Substitutions in a minibinder against a Tateyamaria META domain protein

The target was a META domain-containing protein from Tateyamaria, possibly a single domain of it, and the binder was a helical protein of 90 residues.

Target sequence: MSAGATDPATQLQGTWTLTKVGDAPVPDGMTATMSVNAGQISFDLGCNTINAVPMFGPTFVRFRDVVSTKMGCPPDVAALEAQLMDALGRIDAMQVGVGDTLSFYDGLNAIQLGAQRAAP

Starting binder: SIGRRLSERELRRMFRFLMGPGASSAADYRRAVRRIAAMSDEQLAAVLLRLAERFAEESGESSESEAELLRGYARSPRRFLREMVRRLRR

Backbone model:
Amino acid sequence: MSAGATDPATQLQGTWTLTKVGDAPVPDGMTATMSVNAGQISFDLGCNTINAVPMFGPTFVRFRDVVSTKMGCPPDVAALEAQLMDALGRIDAMQVGVGDTLSFYDGLNAIQLGAQRAAP
Amino acid sequence: SIGRRLSERELRRMFRFLMGPGASSAADYRRAVRRIAAMSDEQLAAVLLRLAERFAEESGESSESEAELLRGYARSPRRFLREMVRRLRR
């Protein structure tokens, strides 16, 4: 029996490297990760840990209970974390595509986050 | 529509779901209309069906009525676009 790779919650399991937040790529040299664990998603951009709870409907995904630790961060990391927090509030859909790419979209299908599954 | 038109309250609620909780300005609304106008009928129908599912997930009798209205618009997406454009001219 396969590991249930067809539903969104199962598709998200594991660790992903963020490649895009909002309209801009994640800068080279900055490691930004998304990890799915026990019904919770954690984001780590090198400073704070940002957590959210995904809610799945038949064709949509939303994030609720978005919270962050409150450490002071370098300005570029702080700016990217703020952009991530804003994007999480707009997300309405997701797709896992070819090559284990992951995209999250707003309600009008504008990309809000892009990611690639992390190498083992 | 196979029923009624969107009320102003319903339109504002749908707009917030489509654009996110921070979107409230006339400029945001015009931007949303431009994005919708650029969609194919199939793309817009999919957006409307997803919005209907979000409304159906909320408790309350009015939420289900709004979901049914959106499913109706999804069968004729150009009606939804015309309604949004009409509100720009008022």

The site included the target's Gly57 to Phe60 loop, the strand residues Arg62, Asp92 and Ala93, and a loop from Asp106 to Ala110. The binder's first two helices met target Leu108, while its third lay against Phe60. All structures and outcomes here were computed, so they are plausible predictions that no experiment has verified. Each mutant was compared with the parent sequence, meaning the best design up to that point.

The first mutant, p.Glu53Asp in helix 3, came out ahead in the prediction. Glutamate had touched target Pro58, Thr59 and Phe60, hydrogen bonding to both the backbone and side chain of Thr59. Aspartate kept the side-chain bond and the contacts with Pro58 and Phe60. The shorter acid may have been easier to hold in place, though the contacts alone did not explain the gain. This became the parent sequence.

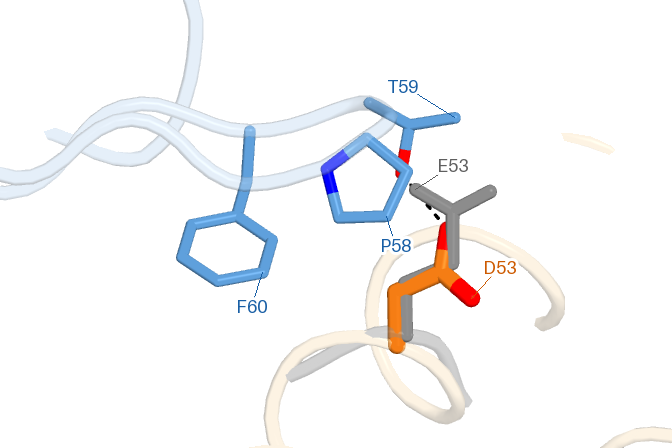
p.Glu53Asp beside target Pro58, Thr59 and Phe60, with the old side chain gray, the new one orange and the target blue. Only one of the repeated predictions is pictured each time, with dashes for its possible hydrogen bonds; a bond that most other predictions lack is treated as absent in the text.

Combining p.Met39Phe, p.Glu57Phe and p.Glu64Arg was expected to enhance affinity. Binder Glu57 had touched only target Phe60, whereas phenylalanine also reached Gly57 and Pro58, plausibly because a broad, nonpolar ring suited that surface. Binder Phe39 rested on target Leu108 as methionine had, position 64 made no lasting contact, and binder Pro21 now met target Gly89. No substitution could take sole credit, and all three were carried forward.

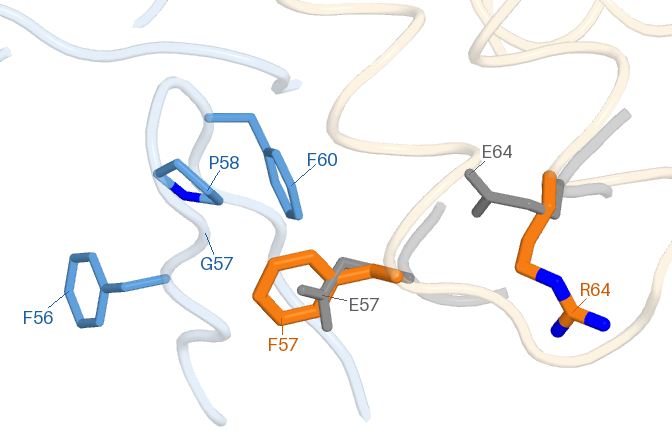
p.Glu57Phe and p.Glu64Arg, shown with target Phe56, Gly57, Pro58 and Phe60.

With p.Val47Pro, p.Asp53Thr and p.Phe57Tyr, the mutant came out far behind in the prediction. It could not be placed reliably on the target. Binder Val47 had only grazed the target loop around Leu108, but proline tends to disrupt a helix, and this helix presented much of the interface. Altering the residues that met target Thr59 and Phe60 may also have contributed.

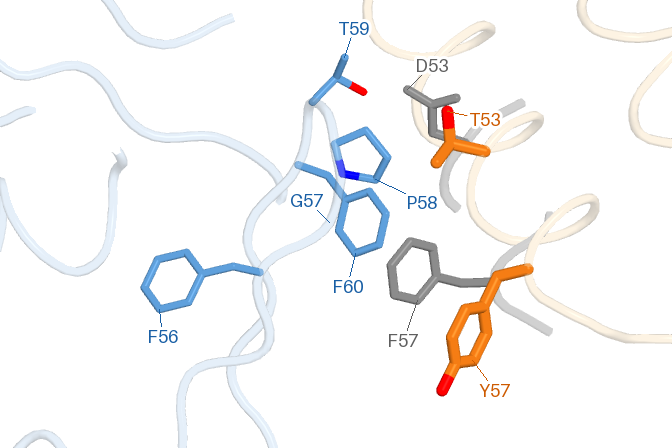
p.Phe57Tyr and p.Asp53Thr overlaid on the parent pose, near target Pro58, Thr59 and Phe60.

The set p.Met19Gln, p.Ala26Leu, p.Ala38Ser and p.Ser65Ala was predicted to enhance affinity. Binder Met19 had leaned on target Leu108, while glutamine merely brushed Leu108 and Arg90. The other three positions had no persistent target contact before or after, although binder Arg35 gained one with target Ala110. These small differences offered no clear explanation. All four substitutions joined the parent sequence.

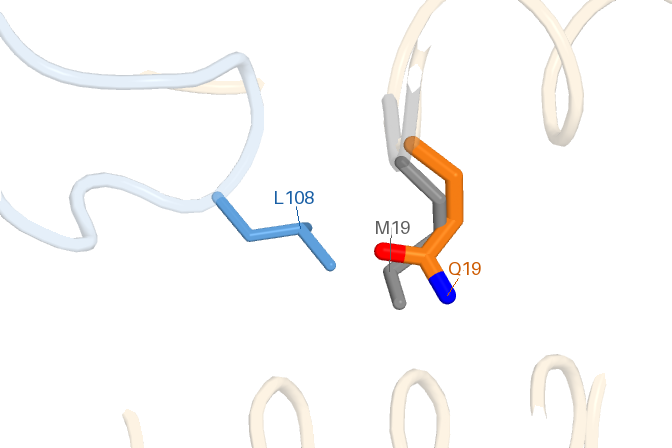
p.Met19Gln next to target Leu108.

Next, p.Arg16Glu in helix 1 came out level in the prediction. Neither side chain engaged the target consistently, which probably explained why reversing the charge mattered so little. The parent sequence kept arginine.

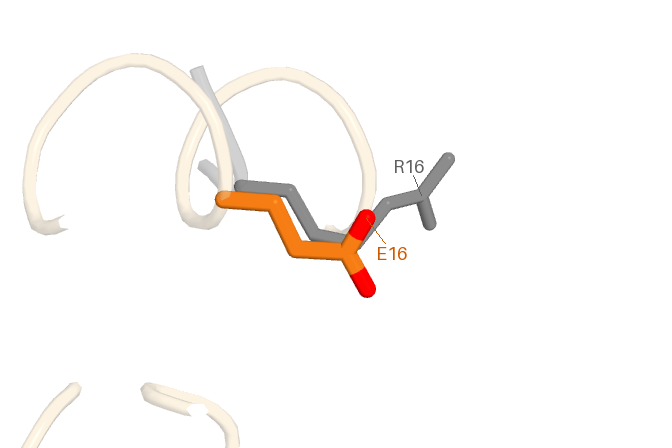
p.Arg16Glu, with no target residue near enough to draw.

Together, p.Leu18Ser, p.Arg35Tyr, p.Ile36Arg and p.Arg54Tyr were expected to reduce affinity sharply. No dependable binding arrangement emerged. In the parent sequence, Leu18, Arg35 and Ile36 had surrounded target Leu108, while Arg54 had formed a salt bridge with target Asp92 despite lying near the like-charged Arg62. The mutant put polar groups in place of nonpolar ones and removed that bridge's positive charge, so several causes were plausible.

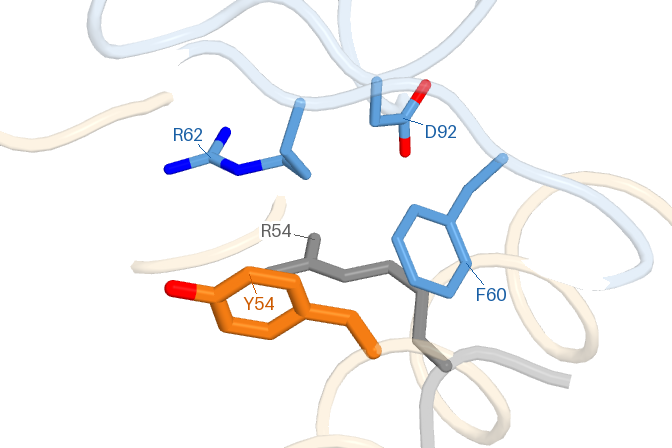
p.Arg54Tyr with target Phe60, Arg62 and Asp92.

The mutant bearing p.Leu18Thr, p.Arg35Met, p.Phe39Val and p.Leu49Phe fell far behind in the prediction. Its position on the target was uncertain. Threonine and valine offered less surface to cover target Leu108, and methionine could not reproduce the hydrogen bonds from binder Arg35 to the backbone of target Leu108 and Asn109. Binder Leu49 had only skimmed target Thr59. The individual effects could not be separated.

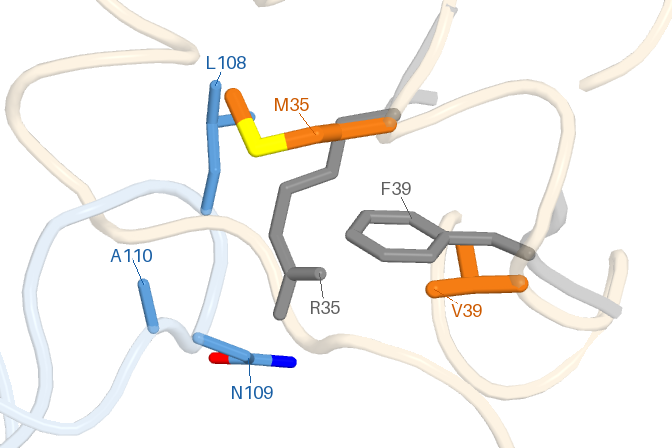
p.Arg35Met and p.Phe39Val superimposed on the parent pose, beside target Leu108, Asn109 and Ala110.

For p.Ile36Leu in helix 2, expected affinity was essentially unchanged. Leucine lay against target Leu108 as isoleucine had, although binder Phe39 lost its own contact there. Either of these similarly sized nonpolar residues seemed adequate, and isoleucine stayed.

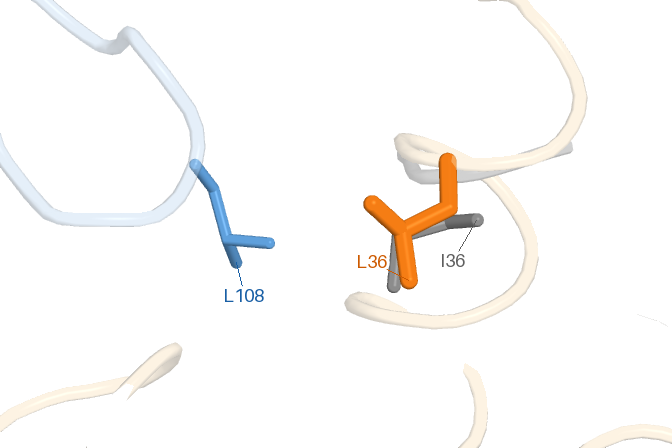
p.Ile36Leu alongside target Leu108.

On its own, p.Arg35Gly was predicted to reduce affinity greatly. Arginine had hydrogen bonded to the backbone of target Leu108 and Asn109 while resting against Leu108 and Ala110. Glycine held no stable contact, and neighbouring binder Ile36 lost touch with Leu108 too. The long arginine side chain apparently secured this target loop, although glycine's flexibility could also have weakened helix 2. The parent sequence was retained.

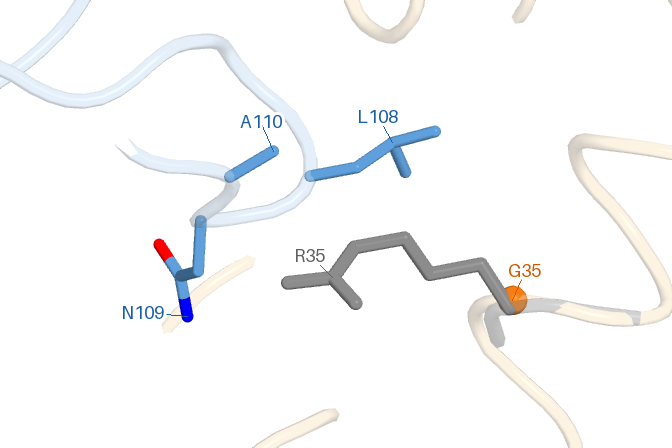
p.Arg35Gly with target Leu108, Asn109 and Ala110.

Introducing p.Asp28Glu, p.Ser38Ala, p.Asp53His and p.Ser59Arg left the mutant far behind in the prediction. Of these binder positions, only 53 regularly met the target. Aspartate, as modelled in the current parent sequence, touched target Pro58, Thr59 and Phe60. Histidine still touched and hydrogen bonded to Thr59 but lost both its neighbours. Elsewhere, binder Arg35 lost its bond to the target Asn109 backbone, while binder Leu18 settled against target Gly107. A poorly fitting histidine ring was a reasonable suspect, but it was not tested alone.

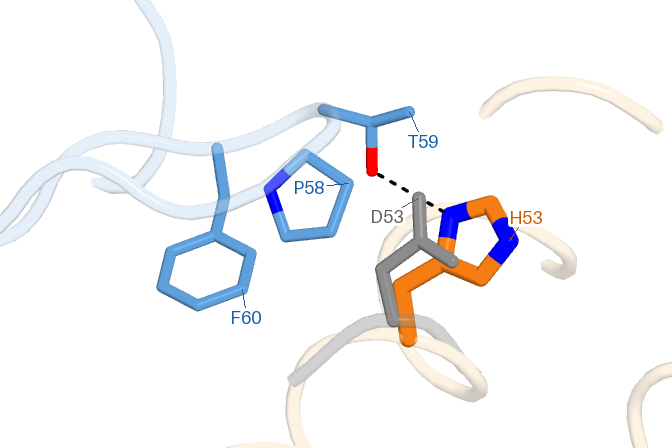
p.Asp53His near target Pro58, Thr59 and Phe60.

The loop substitution p.Ser24Asp came out about even in the prediction. Neither residue had a sustained target contact, and the loss of binder Arg35's contact with target Ala110 carried no evident cost. Serine was kept.

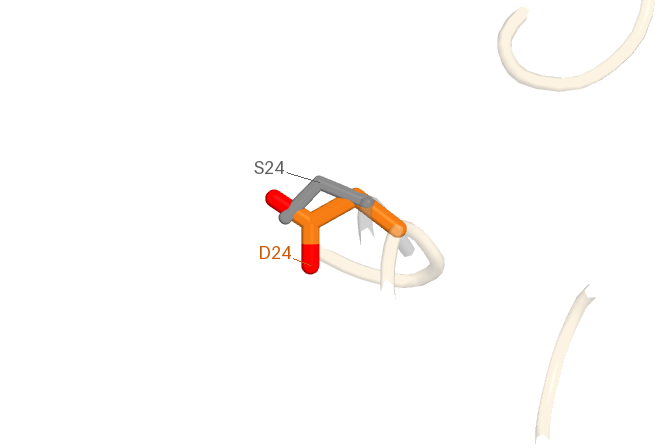
p.Ser24Asp, with no target residue within drawing range.

A mutant with p.Leu18Met, p.Arg35Tyr, p.Leu49Tyr and p.Arg50Thr was expected to reduce affinity severely. The model settled on no trustworthy complex. Binder Arg50 had formed a salt bridge with target Asp92 and hydrogen bonded to Asn109 and the backbone of Asp106 and Gly107. Short, uncharged threonine was unlikely to span that network. However, Arg35 was also removed, and the changes at 18 and 49 further blurred the cause.

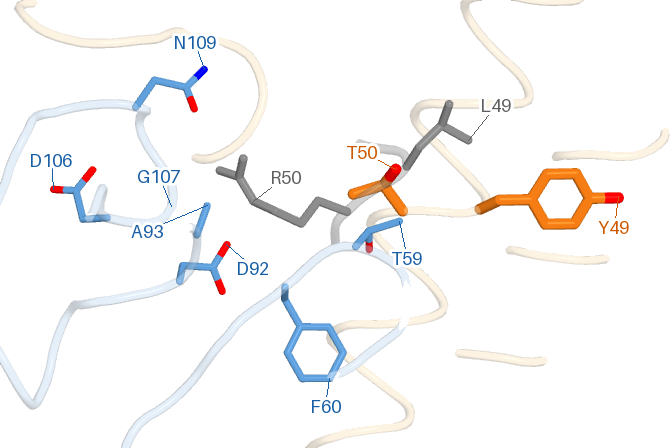
p.Arg50Thr and p.Leu49Tyr amid target Thr59, Phe60, Asp92, Asp106, Gly107 and Asn109.

The single substitution p.Arg50Leu came out far behind in the prediction. This change was enough to leave the binding mode unresolved. Leucine might have mimicked arginine's nonpolar contacts with target Thr59, Phe60 and Ala93, but it had neither a charge for Asp92 nor side-chain hydrogen bond donors. The pocket therefore seemed to need arginine's reach and charged tip.

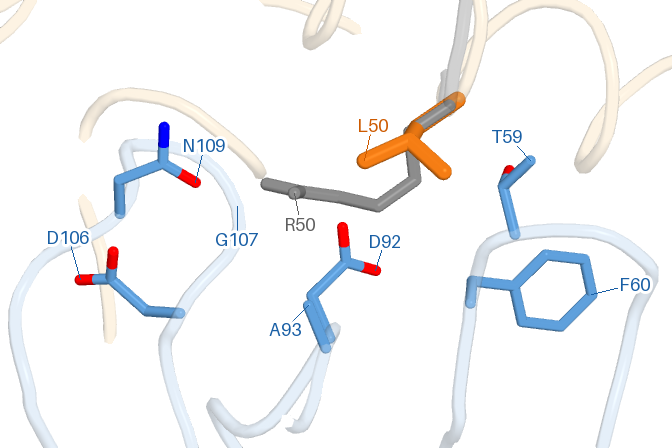
p.Arg50Leu placed on the parent pose, among target Phe60, Asp92, Ala93, Asp106, Gly107 and Asn109.

For p.Ile36Gly, p.Val47Asn, p.Arg50His and p.Phe57Tyr together, predicted affinity dropped steeply. Again, no placement was convincing. Histidine was shorter than binder Arg50 and would usually be uncharged, while glycine removed the side chain that Ile36 had laid on target Leu108. Asparagine altered a marginal contact, and tyrosine added a hydroxyl to a ring that by now touched target Met55, Gly57 and Phe60. Tyrosine's own effect remained unknown, since it appeared only in combinations.

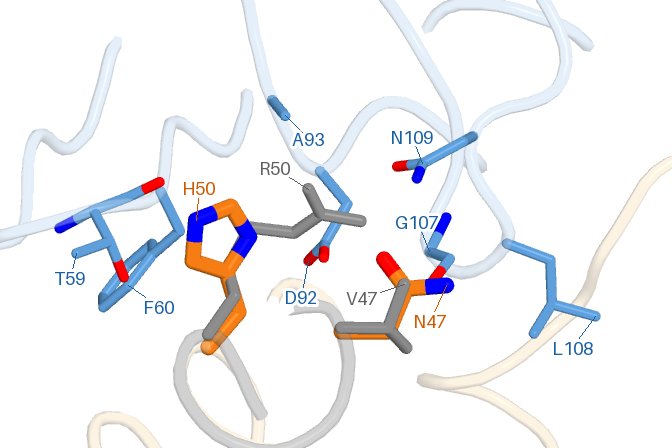
p.Arg50His and p.Val47Asn mapped onto the parent pose, with target Phe60, Asp92, Gly107, Leu108 and Asn109.

The combination p.Gln19Asn, p.Pro21Leu, p.Arg50Trp and p.Arg54Met finished far behind in the prediction. Its docking could not be determined with confidence. Both binder arginines had paired with target Asp92, and neither tryptophan nor methionine could supply their charge, so bulk was probably a poor replacement. The light contact at position 19 and Pro21's contact with target Gly89 could also have been disturbed.

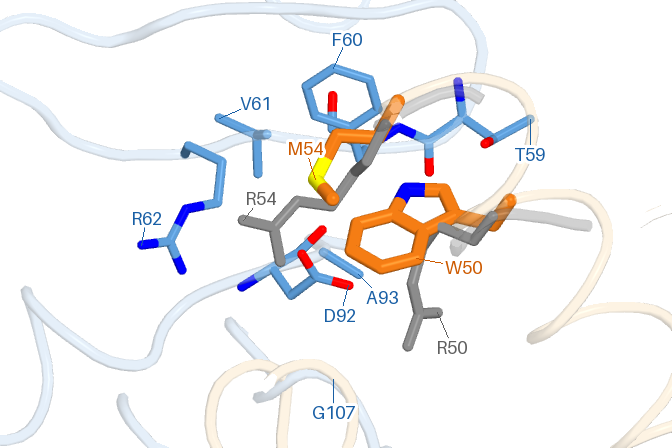
p.Arg50Trp and p.Arg54Met set on the parent pose, near target Phe60, Arg62, Asp92 and Ala93.

Making p.Arg50Gln, p.Asp53Glu and p.Arg54Gln together was expected to reduce affinity markedly. No well-defined complex was obtained. Glutamine could donate hydrogen bonds but could not form salt bridges with target Asp92. Because Glu53 had been compatible with the starting complex, the loss of the arginines was the likelier cause.

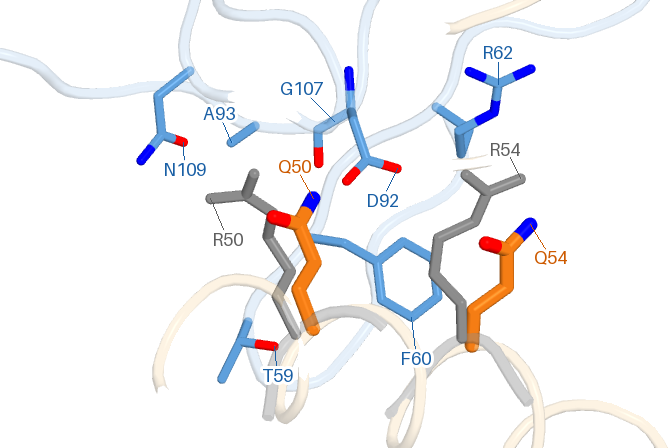
p.Arg50Gln and p.Arg54Gln overlaid on the parent pose, with target Phe60, Arg62, Asp92, Gly107 and Asn109.

The best design overall was the fourth mutant, carrying p.Met19Gln, p.Ala26Leu, p.Ala38Ser, p.Met39Phe, p.Glu53Asp, p.Glu57Phe, p.Glu64Arg and p.Ser65Ala. It came out far ahead of the starting binder in the prediction, with a confidently modelled interface.

Final binder: SIGRRLSERELRRMFRFLQGPGASSLADYRRAVRRIASFSDEQLAAVLLRLADRFAFESGESSRAEAELLRGYARSPRRFLREMVRRLRR

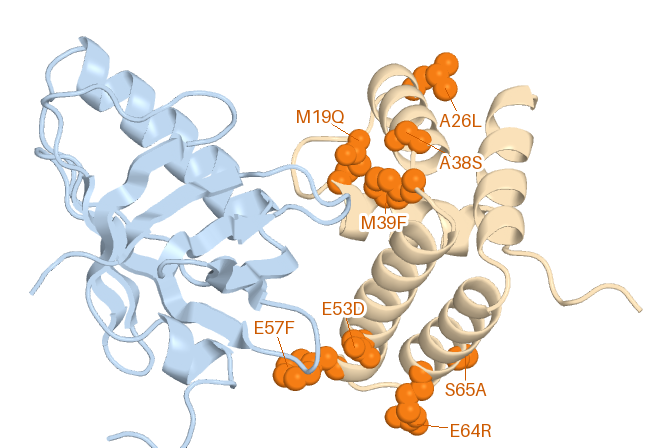
The final complex, with the target pale blue, the binder pale orange and side chains that differ from the start as orange spheres.

The predictions favored arginine at binder position 50, reaching target Asp92 and the Asp106 to Asn109 stretch, and at position 35, holding the backbone of target Leu108 and Asn109. Single substitutions supported both. Binder Arg54 also paired with target Asp92, though it was never changed alone.

Around target Leu108, the favored design offered nonpolar Leu18, Ile36 and Phe39, with leucine also acceptable at 36 and the Leu18 backbone bonded to target Gly107. Against the target's Phe60 loop, the predictions favored a short acid at binder position 53 to bond with Thr59 and, less certainly, phenylalanine at 57. They argued most clearly against replacing Arg35 or Arg50. With evidence only from combined substitutions, they also discouraged proline in helix 3, histidine at 53, and small or polar replacements at binder positions 18, 36 and 39.